The target is Ribonuclease H.

Target sequence: MKPHQLFTDGGARGNPGPAGAGAILRAPDGTELEAISAYLGEMTNNQAEYRALLLGLQAAIDNDVRELEVCMDSELIVKQMKGEYKVKNPGMKELYQEAKVLVAKFDVINFTHIRREFNSDADLLVNQAIDAHI

Starting nanobody, numbered sequentially along the chain: QVQLQESGGGLVQAGGSLRLSCAASGRTTNNLLFGWFRQAPGKEREFVAAVFWGTGVAYNADSVKGRFTISRDNAKNTVSLQMNSLKPEDTAVYYCAAQRLNTDESGEIDYWGQGTQVTVSS

Computed backbone of the complex, before any changes:
Amino acid sequence: MKPHQLFTDGGARGNPGPAGAGAILRAPDGTELEAISAYLGEMTNNQAEYRALLLGLQAAIDNDVRELEVCMDSELIVKQMKGEYKVKNPGMKELYQEAKVLVAKFDVINFTHIRREFNSDADLLVNQAIDAHI
Amino acid sequence: QVQLQESGGGLVQAGGSLRLSCAASGRTTNNLLFGWFRQAPGKEREFVAAVFWGTGVAYNADSVKGRFTISRDNAKNTVSLQMNSLKPEDTAVYYCAAQRLNTDESGEIDYWGQGTQVTVSS
Repeated sequence: MKPHQLFTDGGARGNPGPAGAGAILRAPDGTELEAISAYLGEMTNNQAEYRALLLGLQAAIDNDVRELEVCMDSELIVKQMKGEYKVKNPGMKELYQEAKVLVAKFDVINFTHIRREFNSDADLLVNQAIDAHI
Repeated sequence: QVQLQESGGGLVQAGGSLRLSCAASGRTTNNLLFGWFRQAPGKEREFVAAVFWGTGVAYNADSVKGRFTISRDNAKNTVSLQMNSLKPEDTAVYYCAAQRLNTDESGEIDYWGQGTQVTVSS
């Protein structure tokens, strides 16, 4: 059985700086179920990436998704969520722990690092959120 | 090492259909994400569609939603892009591309084809 797909991206203009989140939830057949474009305020790039992940995971939960493939262009966060890299920064650790709580609600969930070029629709949502705020 | 070769480009009237093919040679694995990208004159290269080789799971850019379908054929080692309801703005050079998944390398796409021209006349 093919899972639902979640594409997330977060970023800031400046590090820290004005930040946005993008998330796209797709059904197994590729049909878009939900798209999120949200301004996050001032934060670092990595904080924005985690905030985007949290928004996307919650959207998947709200759509009763039980099996999920999460695609991100942040190799760091993908490795952290897979347990391959330790989260030591206190601010990041809090966000990581919140993400793990949401992850536990899925029957099957996997994280995959994809190149930025393959994540362009999520990236656009980030930029739209930031641009709309300024 | 993977080599990619596109075919199936050409001239087509608006509203028509075209099927692009990307032959992959070399060592293909379930650990690849294949995609189609396009570049129109004077524009940046843009994402069109992608398919995970291992699972066959696919997705499209919003700009081609409902019109284009990407698929893969394990037996023939090919990735295809079915393009329907073509518009003049779809005119571009179309590139097949692939990335390796679950690697520590960051940066650019791992493999690119040489491109095939699609021209949609009004």

All structures here, and all gains, losses and neutral effects, are computational estimates rather than measurements.

## Variant 1: Gly107Val

Gly107Val, in CDR3 of the nanobody, is predicted to leave the stability of the complex essentially unchanged. Glycine only grazes the target's Arg115, and valine does the same, so the added hydrophobic group finds little to rest against. Neighboring binder Ser106 gains a backbone hydrogen bond to Arg115, without a net benefit. The starting design remains the current lead.

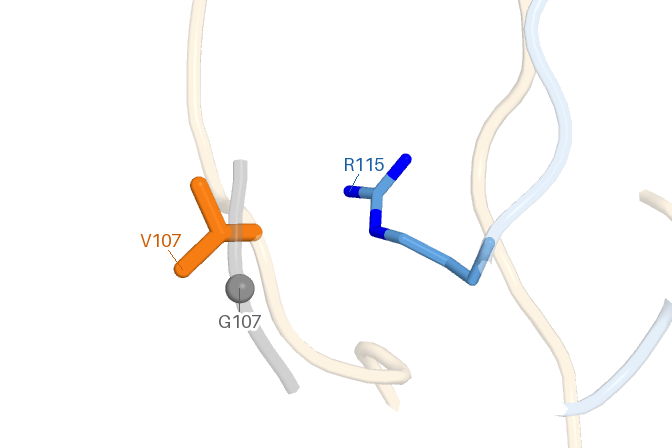
Gly107Val beside target Arg115, with the old side chain in gray, the new one in orange and target residues in blue. Throughout, dashed lines are the polar contacts of just the one model drawn; the text counts only contacts that most of the models share.

## Variant 2: Leu33Ser/Ile109Arg

Leu33Ser/Ile109Arg is predicted to destabilize the complex severely. In the current lead, Leu33 in CDR1 rests against the target's Ile114 and Phe118, while Ile109 in CDR3 meets Arg115, Glu117 and Phe118. The variant cannot be placed reliably on the target, so its contacts are unknown. Both mutations take hydrophobic surface away from Phe118, a plausible cause, but their effects cannot be separated. Neither is kept.

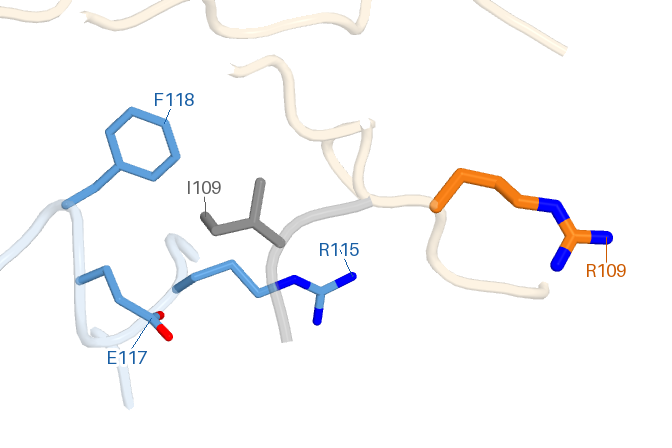
Ile109Arg laid onto the earlier design's pose, with target Arg115, Glu117 and Phe118.

## Variant 3: Tyr59Asn/Asp104Asn

A large destabilization is predicted for Tyr59Asn/Asp104Asn. Tyr59, in CDR2, lies against the target's Phe7 and Arg26 and hydrogen bonds to the backbone of Phe118. Asp104, in CDR3, forms a salt bridge with target Lys79. No dependable binding geometry emerges for the variant. Asparagine lacks both the reach of tyrosine and the charge of aspartate, so either loss could contribute. Both mutations are dropped.

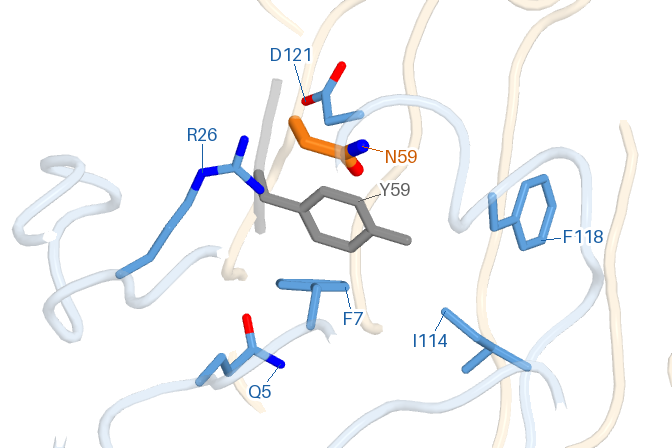
Tyr59Asn among target residues including Phe7, Arg26 and Phe118.

## Variant 4: Ala58Thr

Ala58Thr, in CDR2, is predicted to destabilize the complex. Alanine makes glancing contact with the target's Gln5 and Gly30, and threonine retains only the one with Gln5. So small a difference does not explain the result, although a branched side chain might sit less comfortably here. Alanine stays.

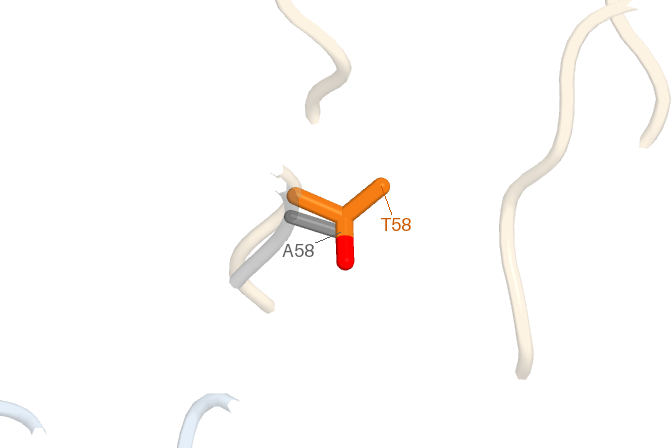
Ala58Thr, with no target residue close enough to be drawn.

## Variant 5: Glu108Gly

The CDR3 mutation Glu108Gly is predicted to stabilize the complex. Glutamate only brushes the target's Arg115, whereas glycine forms a backbone hydrogen bond to it. Binder Phe52 also comes into contact with target Cys71. Glycine needs little room and permits backbone angles that other residues disfavor, which may let the loop settle more easily beside Arg115. This variant becomes the current lead.

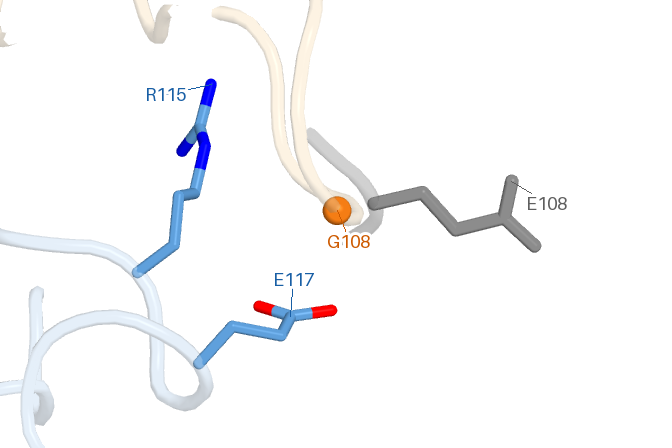
Glu108Gly near target Arg115 and Glu117.

## Variant 6: Tyr59Arg/Gly107Leu

With Tyr59Arg/Gly107Leu, the complex is predicted to be strongly destabilized. In the current lead, Tyr59 links the target's Phe7, Arg26 and Phe118, and Gly107 has a backbone hydrogen bond to Arg115. The variant's position on the target is too uncertain to read contacts from. Arginine at 59 would replace an aromatic ring with a positive charge next to target Arg26, a likely penalty, though Leu107 may share the responsibility. Neither is carried forward.

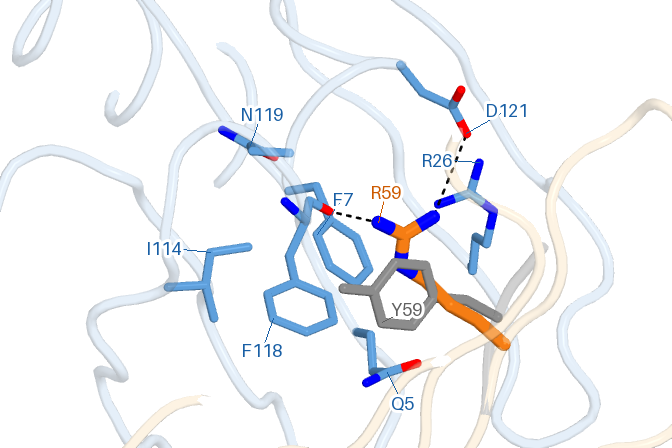
Tyr59Arg with surrounding target residues, including Phe7, Arg26, Phe118 and Asp121.

## Variant 7: Arg100Asp/Thr103Lys

Arg100Asp/Thr103Lys, both in CDR3, is predicted to stabilize the complex. Arg100 has no consistent target contact, while Asp100 just reaches the target's Arg115. Thr103 lightly touches Glu75 and Arg115, and Lys103 touches only Arg115. Two hydrogen bonds disappear, from binder Asn102 to target Lys82 and from the Gly107 backbone to Arg115.

These contacts do not account for the gain. A negative charge at 100 may suit nearby Arg115 better than a positive one, but neither mutation is tested alone. Both join the current lead.

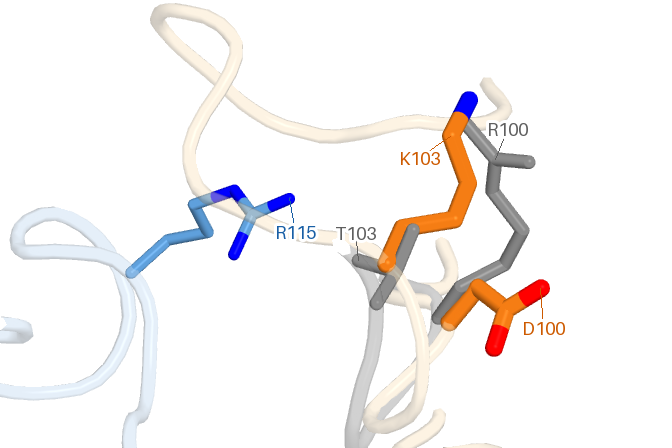
Arg100Asp and Thr103Lys beside target Arg115.

## Variant 8: Gly56Tyr/Gly108Tyr

The prediction for Gly56Tyr/Gly108Tyr is a sharp destabilization. Gly56, in CDR2, makes a backbone hydrogen bond to the target's Lys2, which shrinks to a marginal contact with tyrosine. Tyr108 preserves the backbone bond to Arg115. Elsewhere, binder Ala58 loses its backbone bond to target Gln5, and binder Asp62 comes close to the similarly charged Asp121. Either bulky ring could strain a loop that relies on glycine, and this pair does not show which. Both glycines are retained.

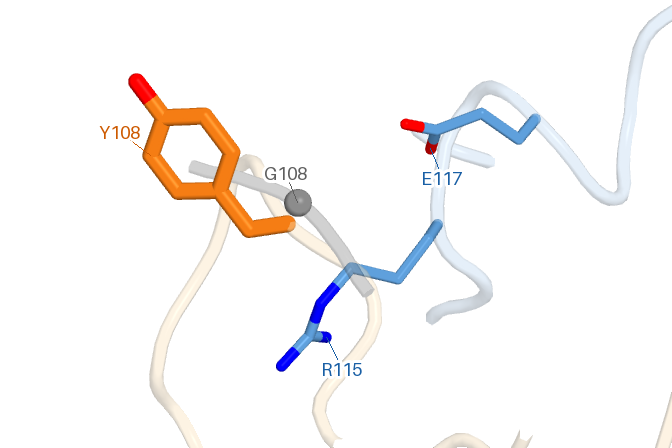
Gly108Tyr near target Arg115 and Glu117.

## Variant 9: Tyr59Gly

Tyr59Gly alone is predicted to destabilize the complex greatly. It removes the ring that meets the target's Phe7 and Arg26, along with the hydroxyl that can bond to the Phe118 backbone, and the nanobody no longer adopts a reliable pose. Tyr59 therefore appears to be an anchor, tying the target's strands to the helix bearing Phe118. The current lead is unchanged.

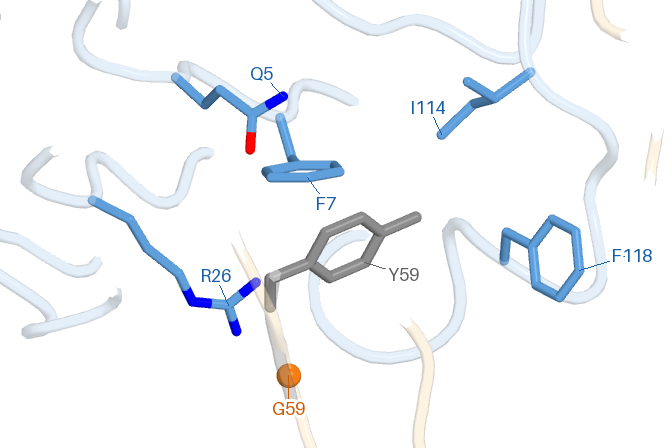
Tyr59Gly facing target Gln5, Phe7, Arg26, Ile114 and Phe118.

## Variant 10: Gly108Asp

Gly108Asp is predicted to destabilize the complex. Both residues make the backbone hydrogen bond to target Arg115, and aspartate adds no salt bridge, so the contacts leave the loss unexplained. Glycine has now outperformed both acidic residues here, perhaps because the loop needs its flexibility or because target Glu117 is nearby. Gly108 stays.

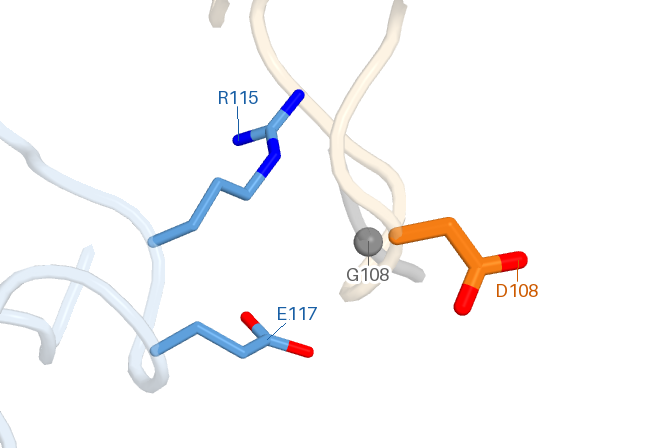
Gly108Asp near target Arg115 and Glu117.

## Variant 11: Tyr59Ile

For Tyr59Ile, a major destabilization is predicted. Isoleucine still reaches the target's Phe7 but gives up the Arg26 contact and the hydrogen bond to Phe118. Binder Lys65 gains a salt bridge with target Glu32, while Ala58 loses its bond to Gln5 and Asp62 approaches target Asp121. Hydrophobicity alone seems insufficient at 59, where tyrosine also supplies length, a flat face and a polar tip. The mutation is discarded.

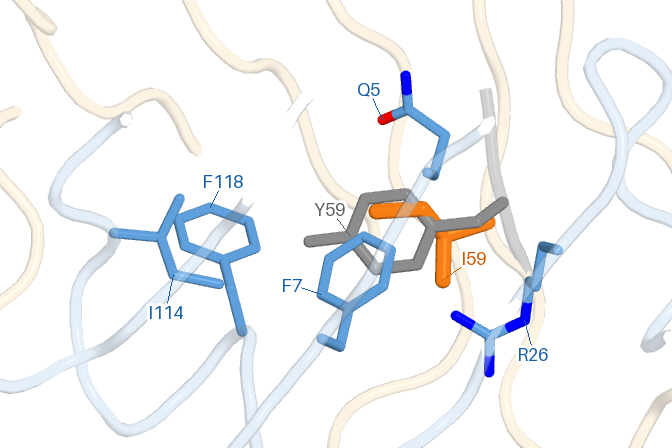
Tyr59Ile among target Gln5, Phe7, Arg26, Ile114 and Phe118.

## Variant 12: Tyr59Phe/Glu105Tyr

Tyr59Phe/Glu105Tyr is predicted to destabilize the complex. Phe59 keeps the contact with target Phe7, but loses Arg26 and has no hydroxyl for the Phe118 backbone. In CDR3, Tyr105 keeps glutamate's backbone bond to target Glu75 and lies against His113 and Arg115, but forfeits the hydrogen bond to His113 and the salt bridge with Arg115. Again Ala58 loses its bond to Gln5, and Asp62 nears Asp121.

The loss is milder than in the other variants at 59, suggesting that an aromatic ring does part of the job. The cost cannot be divided between the mutations, and neither is kept.

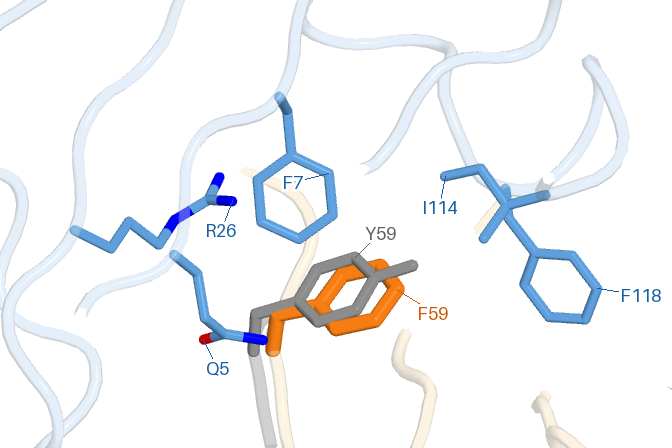
Tyr59Phe with nearby target residues, including Phe7, Arg26 and Phe118.

## Variant 13: Gly108Tyr

On its own, Gly108Tyr is predicted to destabilize the complex heavily. The backbone bond to target Arg115 survives and the ring gains no contact, so the contacts offer no explanation. This mutation is enough to produce a loss like that of variant 8, leaving the effect of Gly56Tyr unknown. Since neutral tyrosine also fares poorly, size or backbone freedom probably matters more than charge at 108. The current lead keeps glycine.

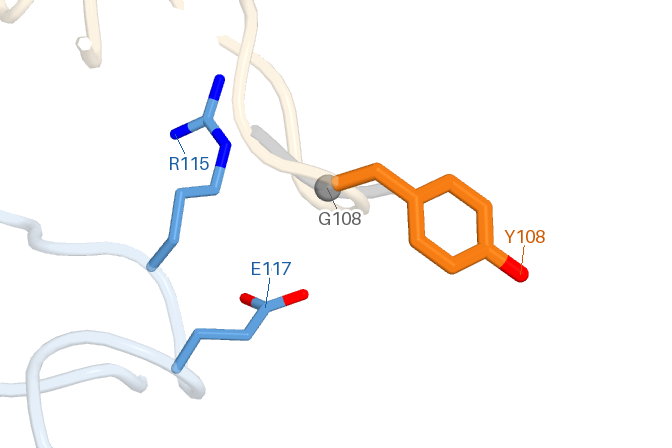
Gly108Tyr beside target Arg115 and Glu117.

## Variant 14: Val57Phe

Val57Phe, in CDR2, is predicted to stabilize the complex. Valine contacts the target's Lys2 and Gln5. Phenylalanine leaves Lys2 and spreads across Gln5, Phe7 and Arg26 on the strands and Pro28 and Gly30 in a loop. Binder Phe52 also meets target Ile114. The larger hydrophobic side chain probably covers surface that valine cannot reach, outweighing the loss of Ala58's bond to Gln5 and the approach of Asp62 to Asp121. This variant becomes the current lead.

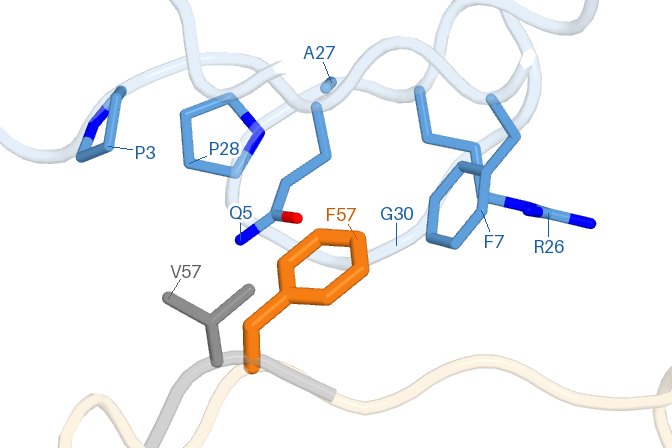
Val57Phe against target residues including Gln5, Phe7, Arg26, Pro28 and Gly30.

## Variant 15: Phe57Leu

Phe57Leu is predicted to have a roughly neutral effect on the complex. Leucine keeps the contact with target Gln5 but exchanges the ring's other partners for Lys2, Pro3 and Glu69. Binder Gly56, Ala58 and Asn60 gain backbone hydrogen bonds to target Lys2, Gln5 and Arg26, respectively, while Phe52 leaves Ile114. These changes appear to balance, suggesting that 57 need not be aromatic. Phe57 is retained.

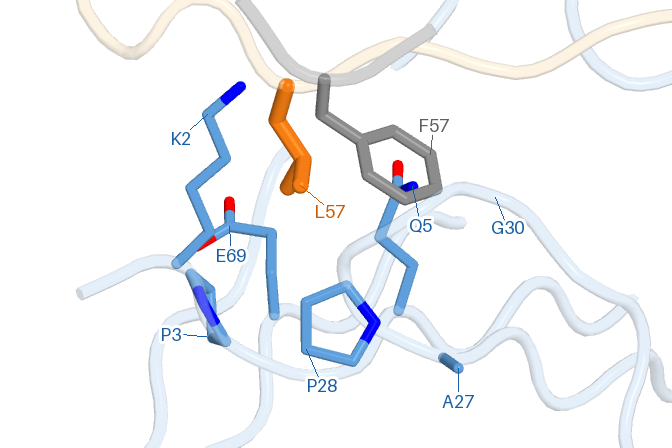
Phe57Leu among target residues including Lys2, Pro3, Gln5 and Glu69.

## The resulting design

The best design overall is variant 14, carrying Val57Phe/Arg100Asp/Thr103Lys/Glu108Gly. Its modelled interface is confident, and its complex is predicted to be much more stable than the starting one.

Final sequence: QVQLQESGGGLVQAGGSLRLSCAASGRTTNNLLFGWFRQAPGKEREFVAAVFWGTGFAYNADSVKGRFTISRDNAKNTVSLQMNSLKPEDTAVYYCAAQDLNKDESGGIDYWGQGTQVTVSS

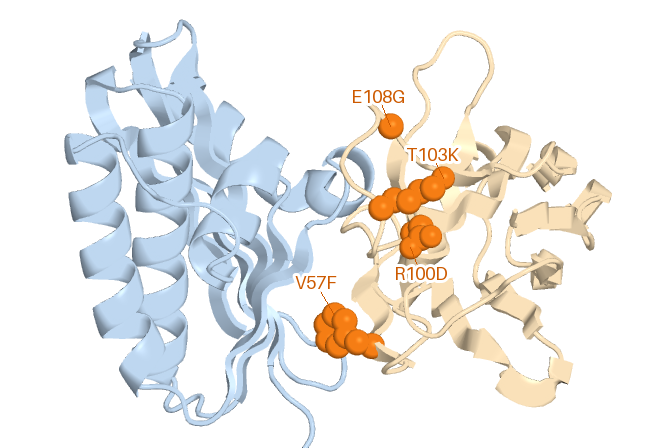
The whole final complex, with the target in pale blue, the binder in pale orange and side chains that differ from the start as orange spheres.

## What this target wants from a binder

The predictions favor a hydrophobic cradle for target Phe118, formed here by binder Leu33, Phe37, Phe47, Ala50 and Ile109, although none of these is tested singly. On the target's strands, they favor tyrosine at binder position 59, with its ring against Phe7 and Arg26 and its hydroxyl available to the Phe118 backbone. Position 57 suits a hydrophobic residue larger than valine, with phenylalanine and leucine about equal.

Around target Arg115, the modelled interface relies on CDR3. Gln99 bonds to the backbone of His113 and Arg115, Glu105 and Asp110 form salt bridges with Arg115, and Asp104 pairs with target Lys79. These roles are inferred mainly from the structure. Glycine is the preferred residue of those tried at 108, and Asp100 and Lys103 are favored as a pair.

The predictions argue against replacing Tyr59, putting acidic or bulky residues at 108, changing Ala58 to threonine, or making positions 33 and 109 polar together.